The target is the putative HTH-type transcriptional regulator YybR, from bacteria.

Target sequence: MEQEIKAEASLQGKPDTVSPDTCPVRRTLEILSGKWRSRILYELCQKPSYRFGELKKAIPKITNTMLTSTLRDLEELGIVTREQFNEIPPHVEYSLTDKGRALFPIFVEMAKWGEAYL

Starting nanobody, numbered sequentially along the chain: QVQLVESGGGSVQAGGSLRLSCAASGNLSSIRGVGWFRQAPGKEREGVAALNTGDGTTYYADSVKGRFTVSLDNAKNTVYLQMNSLKPEDTALYYCAASYFGFLEDFGDERIWAYWGQGTQVTVSA

Predicted starting complex, target first:
Amino acid sequence: MEQEIKAEASLQGKPDTVSPDTCPVRRTLEILSGKWRSRILYELCQKPSYRFGELKKAIPKITNTMLTSTLRDLEELGIVTREQFNEIPPHVEYSLTDKGRALFPIFVEMAKWGEAYL
Amino acid sequence: QVQLVESGGGSVQAGGSLRLSCAASGNLSSIRGVGWFRQAPGKEREGVAALNTGDGTTYYADSVKGRFTVSLDNAKNTVYLQMNSLKPEDTALYYCAASYFGFLEDFGDERIWAYWGQGTQVTVSA
């Protein structure tokens, strides 16, 4: 009779199955990391939507290329939504998704920590 | 840190008026929203009114629109809630709250509010 190897609870797994790379905290920090992501997300927490030019004005040191690529990354992550309005002239607005708004409690606690320790 | 202290509560007959005050102190430089919540006995706390400190936009629960006005006196760092045409249903403990965020379209969502006062009681008798 061959002993069945079960994937049961273990305090010590194989090195490649228990790693910091799968930690939910680390994965969340990766989503929020990047030179401009936190700054853009801060602005998006301040009103319902932004035009590209409004974000650029709010973050004067960001280049158009960096703003475009960072917004695209956040959209791909499902945190930001982009809506195009076909007016004359046409315009685009950016806002947080429901997934993005779920970050509010995390940001509040980060702000409290920052005020206490930084 | 931010401290919020409410005052101005009391007893009033239906149809009357009260003005609540919320004195804010501490580091206010990062605060972008202020607002009022209330909790009636046996009920969940609910948002009443909010104000974006950056652009002055105000928000109200449907149950108080046209009767309540939220305002801010920057010189005194004080938030007001003017309550007119009071009804017995307005009886509650009223809380002042402050947020780091100016997105207040869903101001009743308590997750956006970082700081809370102790509350001031409003009692409206028939």

All structures and binding changes are computed rather than measured, and reflect how a model rates each predicted interface.

The first mutant is Phe103→His + Glu105→Phe, both in the nanobody's CDR3. Phe103 forms backbone hydrogen bonds with target Cys45 and Gln46 and lies against Lys47, Pro48, Arg101 and Phe104, while Glu105 touches Pro48. Predicted binding is improved, and this becomes the running best. His103 keeps the backbone bonds, and Phe105 finds no lasting partner. Elsewhere, binder Asn52 gains a hydrogen bond to the target's Gln46 backbone, and binder Asp106 a salt bridge with target Arg101. These additions may explain the gain, which cannot be assigned to either mutation.

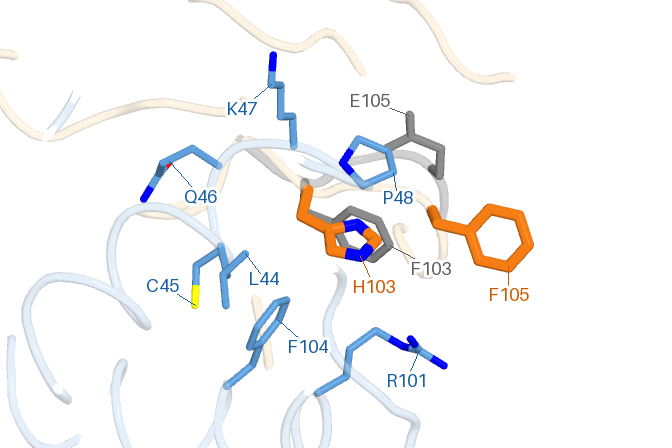
Phe103→His + Glu105→Phe near target residues Leu44 to Pro48, Arg101 and Phe104, with old side chains gray, new ones orange and the target blue. Here and below, any dashes link polar atoms that lie close in one sampled model; the text counts only contacts that most of the models share.

Phe101→Arg + Asp106→Ala alters two CDR3 residues. Phe101 sits against target Cys45, Phe104, Phe107 and Val108, and Asp106 makes the new salt bridge. The mutant ranks far lower and cannot be placed reliably on the target. Putting a charge on a hydrophobic patch is probably costly, though removing the salt bridge may also contribute.

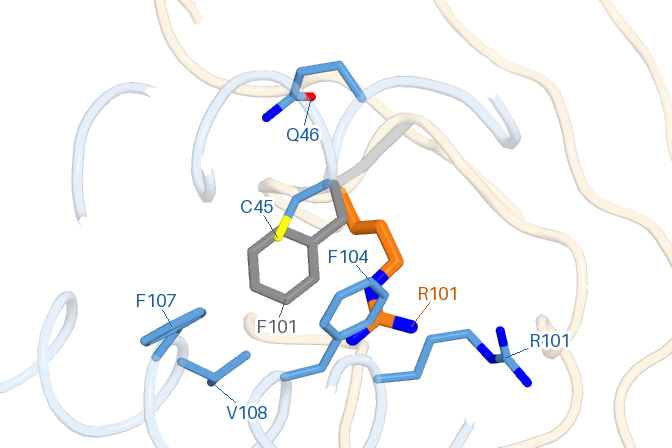
Phe101→Arg, laid onto the earlier design's pose, beside target Cys45, Phe104, Phe107 and Val108.

Leu28→Ile changes a CDR1 residue with no persistent target contact. Predicted binding is essentially unchanged, and the running best stands. Ile28 also stays clear of the target, and a new hydrogen bond from binder Asn27 to target Glu115 brings no evident benefit.

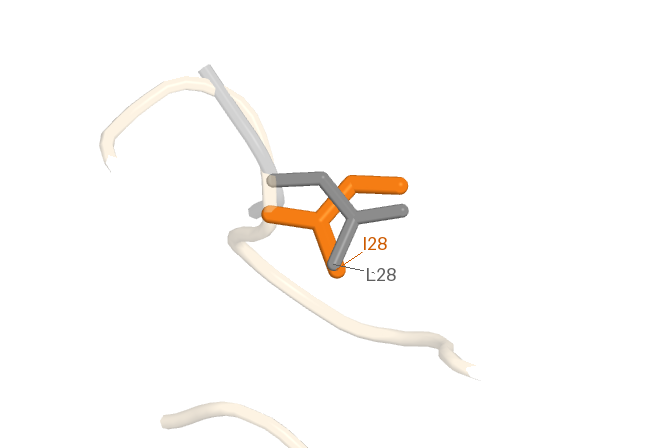
Leu28→Ile, with no target residue near enough to be drawn.

In CDR3, Gly102→Pro + Tyr115→Thr replaces a glycine whose backbone bonds to target Cys45 and Gln46, and a tyrosine that hydrogen-bonds to target Glu115. The predicted loss is large, and the model finds no dependable binding position. Proline restricts the backbone and lacks an amide hydrogen, while threonine has much less reach than tyrosine. Either could be responsible.

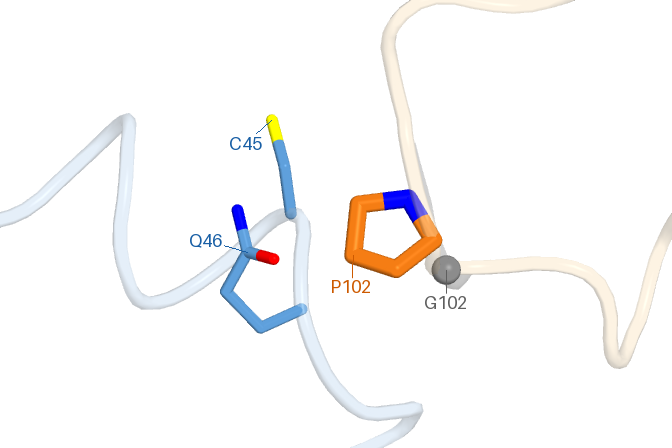
Gly102→Pro beside target Cys45 and Gln46.

Ile112→Asn makes a polar residue of a CDR3 side chain resting on target Phe104. It is predicted to strengthen binding and is carried forward. Asn112 touches the same ring, so the contacts do not explain the gain, although the position evidently need not be hydrophobic.

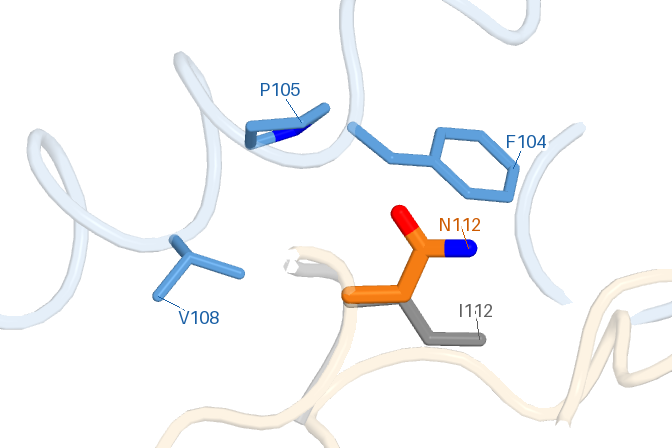
Ile112→Asn near target Phe104, Pro105 and Val108.

Arg32→Lys shortens a CDR1 side chain that hydrogen-bonds to target Tyr42. The mutant ranks about level with the running best and is not kept. Lys32 only grazes Tyr42 and Gln46, suggesting that the lost bond contributes little.

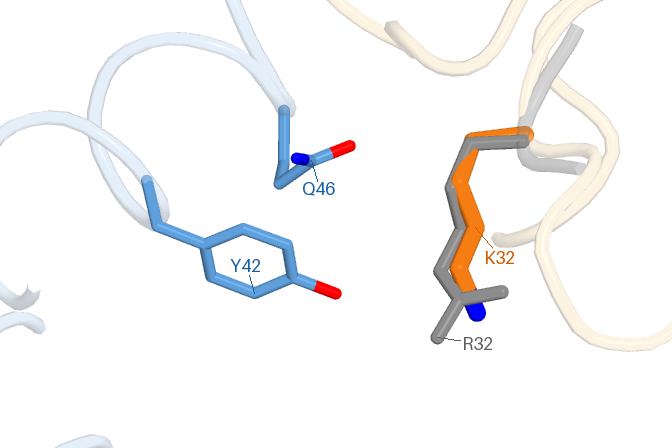
Arg32→Lys near target Tyr42 and Gln46.

Val34→Met + Asn52→Asp combines a CDR1 position that has no regular target contact with the CDR2 residue bonded to the target's Gln46 backbone. The predicted effect is neutral, and neither mutation is retained. Met34 remains out of contact and Asp52 merely brushes Gln46, so this hydrogen bond also appears dispensable.

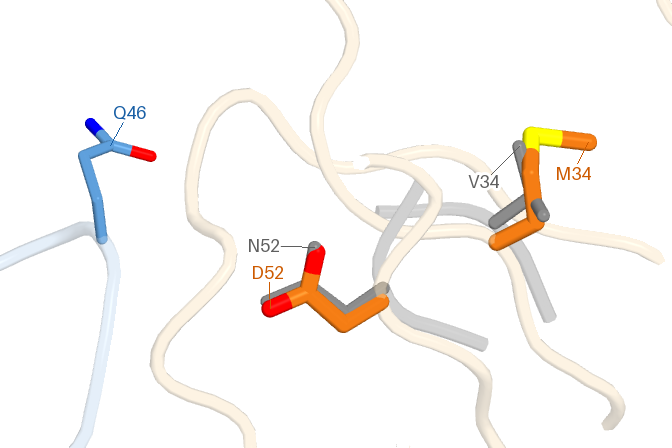
Asn52→Asp and Val34→Met, shown with target Gln46.

Phe105→Leu + Asp109→Asn changes two CDR3 residues, neither in stable contact with the target. The result is a predicted gain and a new running best. Leu105 settles against target Pro48, while Asn109 still has no partner. Leucine may fit the proline ring better than phenylalanine does, but removing the charge at binder position 109 could matter too.

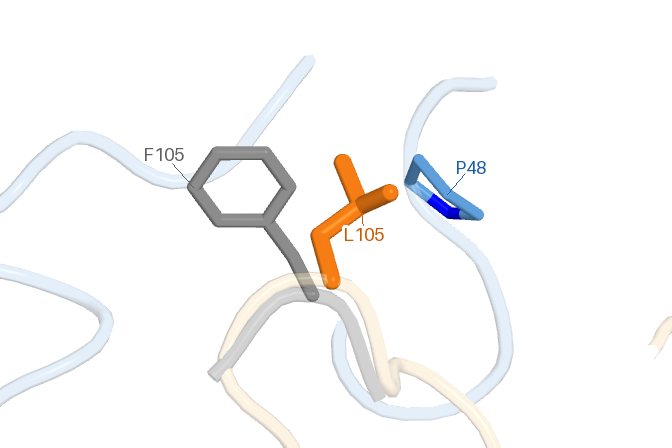
Phe105→Leu beside target Pro48.

His103→Asn acts on a CDR3 residue that bonds backbone to backbone with target Cys45 and also touches Lys47, Pro48 and Phe104. The mutant ranks higher and becomes the running best. Asn103 gives up Pro48 but adds a hydrogen bond to the backbone of target Leu44, and binder Leu105 and Asp106 now lie against target Arg101. The compact amide probably suits the backbone groups here and may let its neighbours approach more closely.

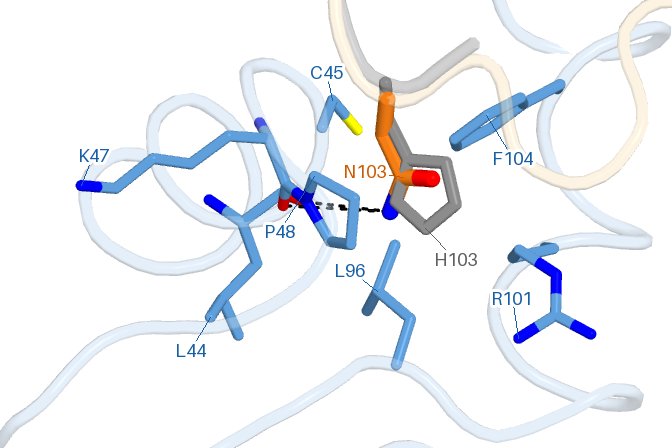
His103→Asn among target Leu44, Cys45, Lys47, Pro48, Arg101 and Phe104.

Tyr100→Thr + Asn103→Thr puts threonine at two CDR3 sites. Tyr100 rests on target Ala111 and hydrogen-bonds to Glu115, while Asn103 bonds to target Leu44 and Cys45. Predicted binding is sharply reduced. Thr103 hydrogen-bonds to the backbone of target Leu44, Cys45 and Lys47, but Thr100 loses the tyrosine's partners and only skims Gln46. Binder Asn52 and Gly102 lose their bonds to Gln46, and binder Leu105 leaves Pro48. Losing the tyrosine is a plausible cause, though a branched side chain at position 103 might also shift the loop.

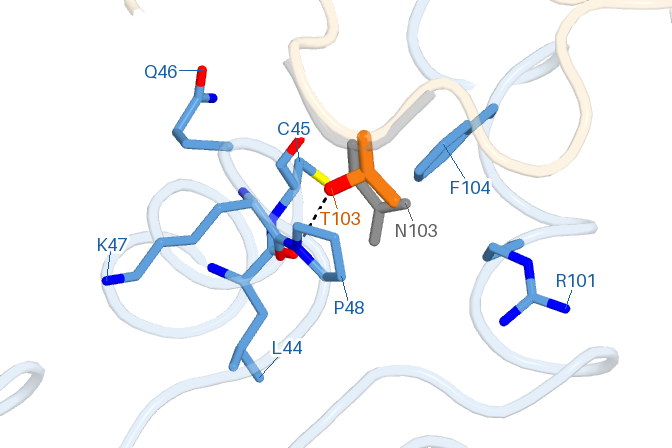
Asn103→Thr near target residues Leu44 to Pro48, Arg101 and Phe104.

Arg111→Lys exchanges a CDR3 residue that leans on target Pro105. There is no appreciable change in predicted binding, so arginine stays. Lys111 makes the same contact, presumably because either long side chain can lie along the proline.

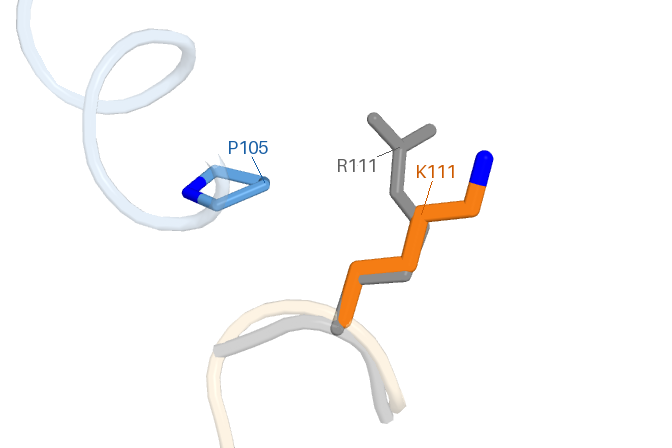
Arg111→Lys beside target Pro105.

Arg32→Val + Asn103→His replaces the binder residues that hydrogen-bond to target Tyr42 and Leu44, respectively. The predicted effect is negative. Val32 has only a glancing contact with Gln46. His103 touches target Pro48 and Arg101 but lacks the Leu44 bond, and binder Leu105 and Asp106 no longer press against Arg101. Reversing the earlier His103→Asn gain is the likely cause, although valine may share in the loss.

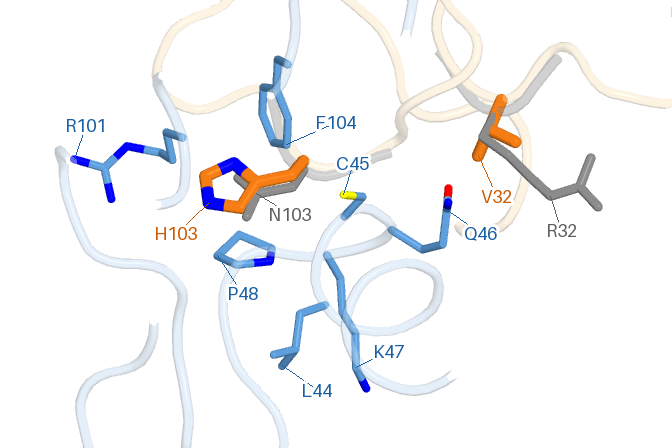
Asn103→His and Arg32→Val near target Leu44 to Pro48, Arg101 and Phe104.

Tyr59→Phe + Leu105→Gly trims a CDR2 residue in faint contact with target Pro48 and the CDR3 residue lying against target Pro48 and Arg101. The pair is predicted to weaken binding. Neither replacement holds a target contact, and new contacts from binder Tyr100 to Glu115 and binder Asn103 to Gln46 do not compensate. Glycine probably costs both packing and loop rigidity, though its effect is not isolated.

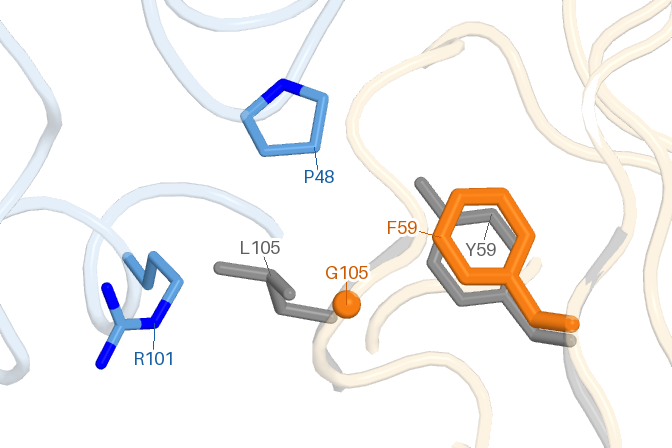
Leu105→Gly and Tyr59→Phe, shown with target Pro48 and Arg101.

Arg32→His + Asn103→Lys again changes the binder's partners for target Tyr42 and Leu44. This mutant falls far below the running best in predicted binding. His32 preserves the Tyr42 bond and adds contact with Gln46. Lys103 bonds to the backbone of target Cys45, Gln46 and Pro48, but loses Leu44 and brings a positive charge close to target Arg101. Binder Leu105 loses its contacts, and binder Asp106 its packing against Arg101. Charge repulsion and lysine's length are the likeliest explanations.

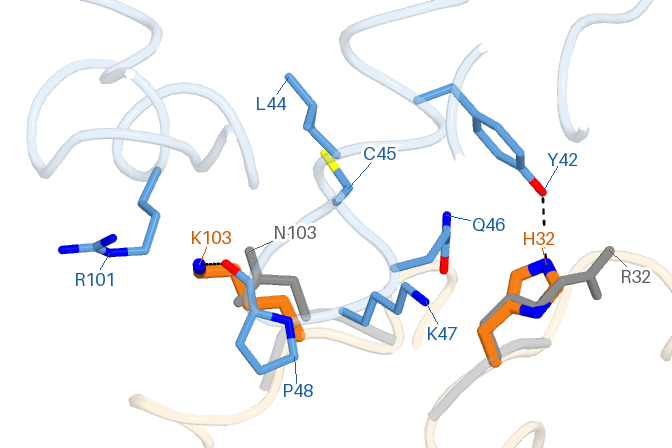
Asn103→Lys and Arg32→His near target Tyr42, Leu44 to Pro48 and Arg101.

Arg32→Gln removes the charge from the CDR1 residue bonded to target Tyr42. Predicted binding holds steady, and the mutation is not adopted. Gln32 loses the bond and only lightly meets Gln46. Together with the lysine mutant, this suggests that neither the bond nor the charge is needed.

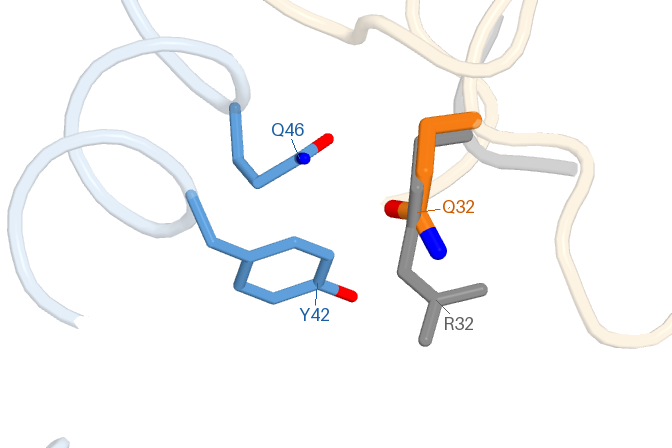
Arg32→Gln near target Tyr42 and Gln46.

Leu105→Ile moves the branch point of the CDR3 side chain touching target Pro48 and Arg101. The two designs rank about equally, and leucine is retained. Ile105 keeps Pro48 but not Arg101, so the proline is probably the more important partner.

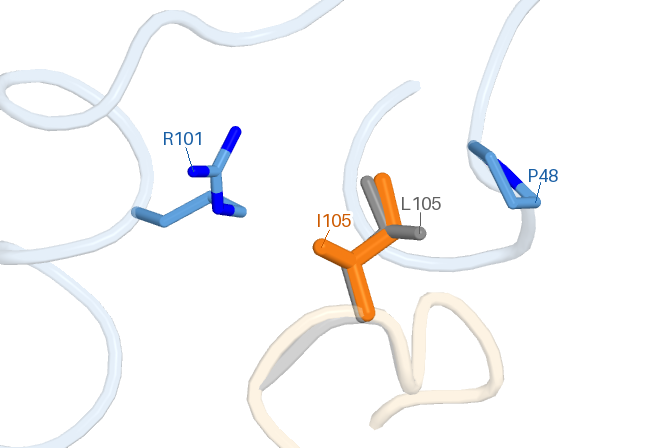
Leu105→Ile beside target Pro48 and Arg101.

Gly102→Ala adds a methyl group where the CDR3 backbone bonds to target Cys45 and Gln46. Predicted binding is reduced, and glycine stays. Ala102 keeps these bonds and rests against Gln46, but binder Asn52 loses its bond to that residue and binder Leu105 loses Arg101. Since both contacts appear dispensable in other mutants, the likelier cause is crowding or strain in a loop shape that suits glycine.

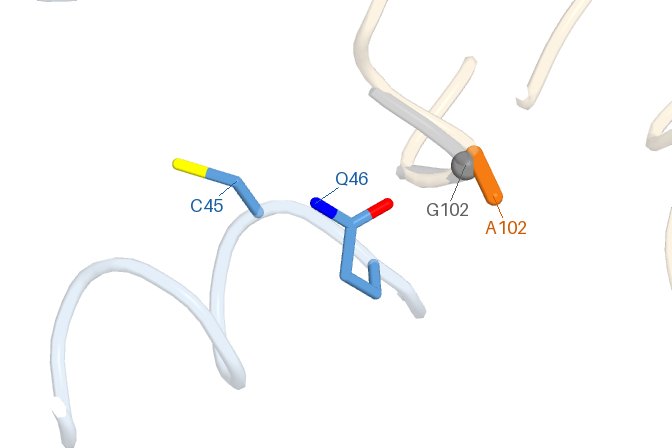
Gly102→Ala beside target Cys45 and Gln46.

The best design overall carries Phe103→Asn + Glu105→Leu + Asp109→Asn + Ile112→Asn, all in CDR3. It ranks far above the starting nanobody in predicted binding, and its interface is modelled with confidence.

Final sequence: QVQLVESGGGSVQAGGSLRLSCAASGNLSSIRGVGWFRQAPGKEREGVAALNTGDGTTYYADSVKGRFTVSLDNAKNTVYLQMNSLKPEDTALYYCAASYFGNLLDFGNERNWAYWGQGTQVTVSA

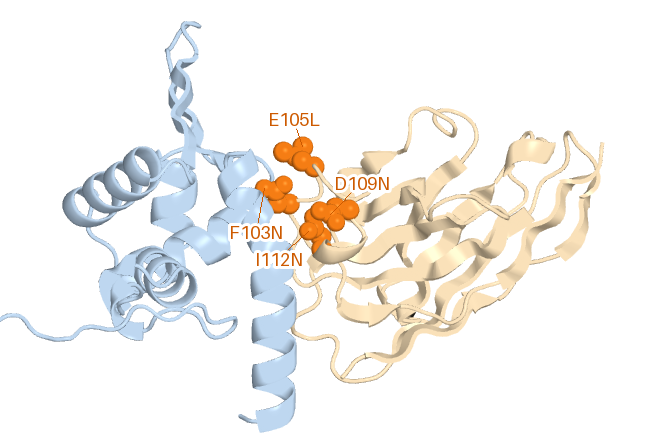
The final complex, with the target pale blue, the binder pale orange and side chains that differ from the start as orange spheres.

The predictions favor a CDR3 that pairs its backbone with the target around Cys45 and Gln46. Glycine suits binder position 102, and at 103 the best residue tried is asparagine, small, neutral and bonded to the target's Leu44 backbone. Binder Phe101 covers the hydrophobic patch of target Cys45, Phe104, Phe107 and Val108, binder Tyr100 and Tyr115 reach target Glu115, and binder Asp106 pairs with target Arg101. These residues seem worth keeping, although each is replaced only alongside another mutation.

At binder position 105, the predictions favor leucine or isoleucine against target Pro48, and at 112 they prefer asparagine to isoleucine. Position 111 accepts arginine or lysine, and 32 tolerates lysine or glutamine. They argue against adding a side chain at 102, and, less directly, against a long positive residue at 103, a charge at 101, shortening the two tyrosines or removing the side chain at 105.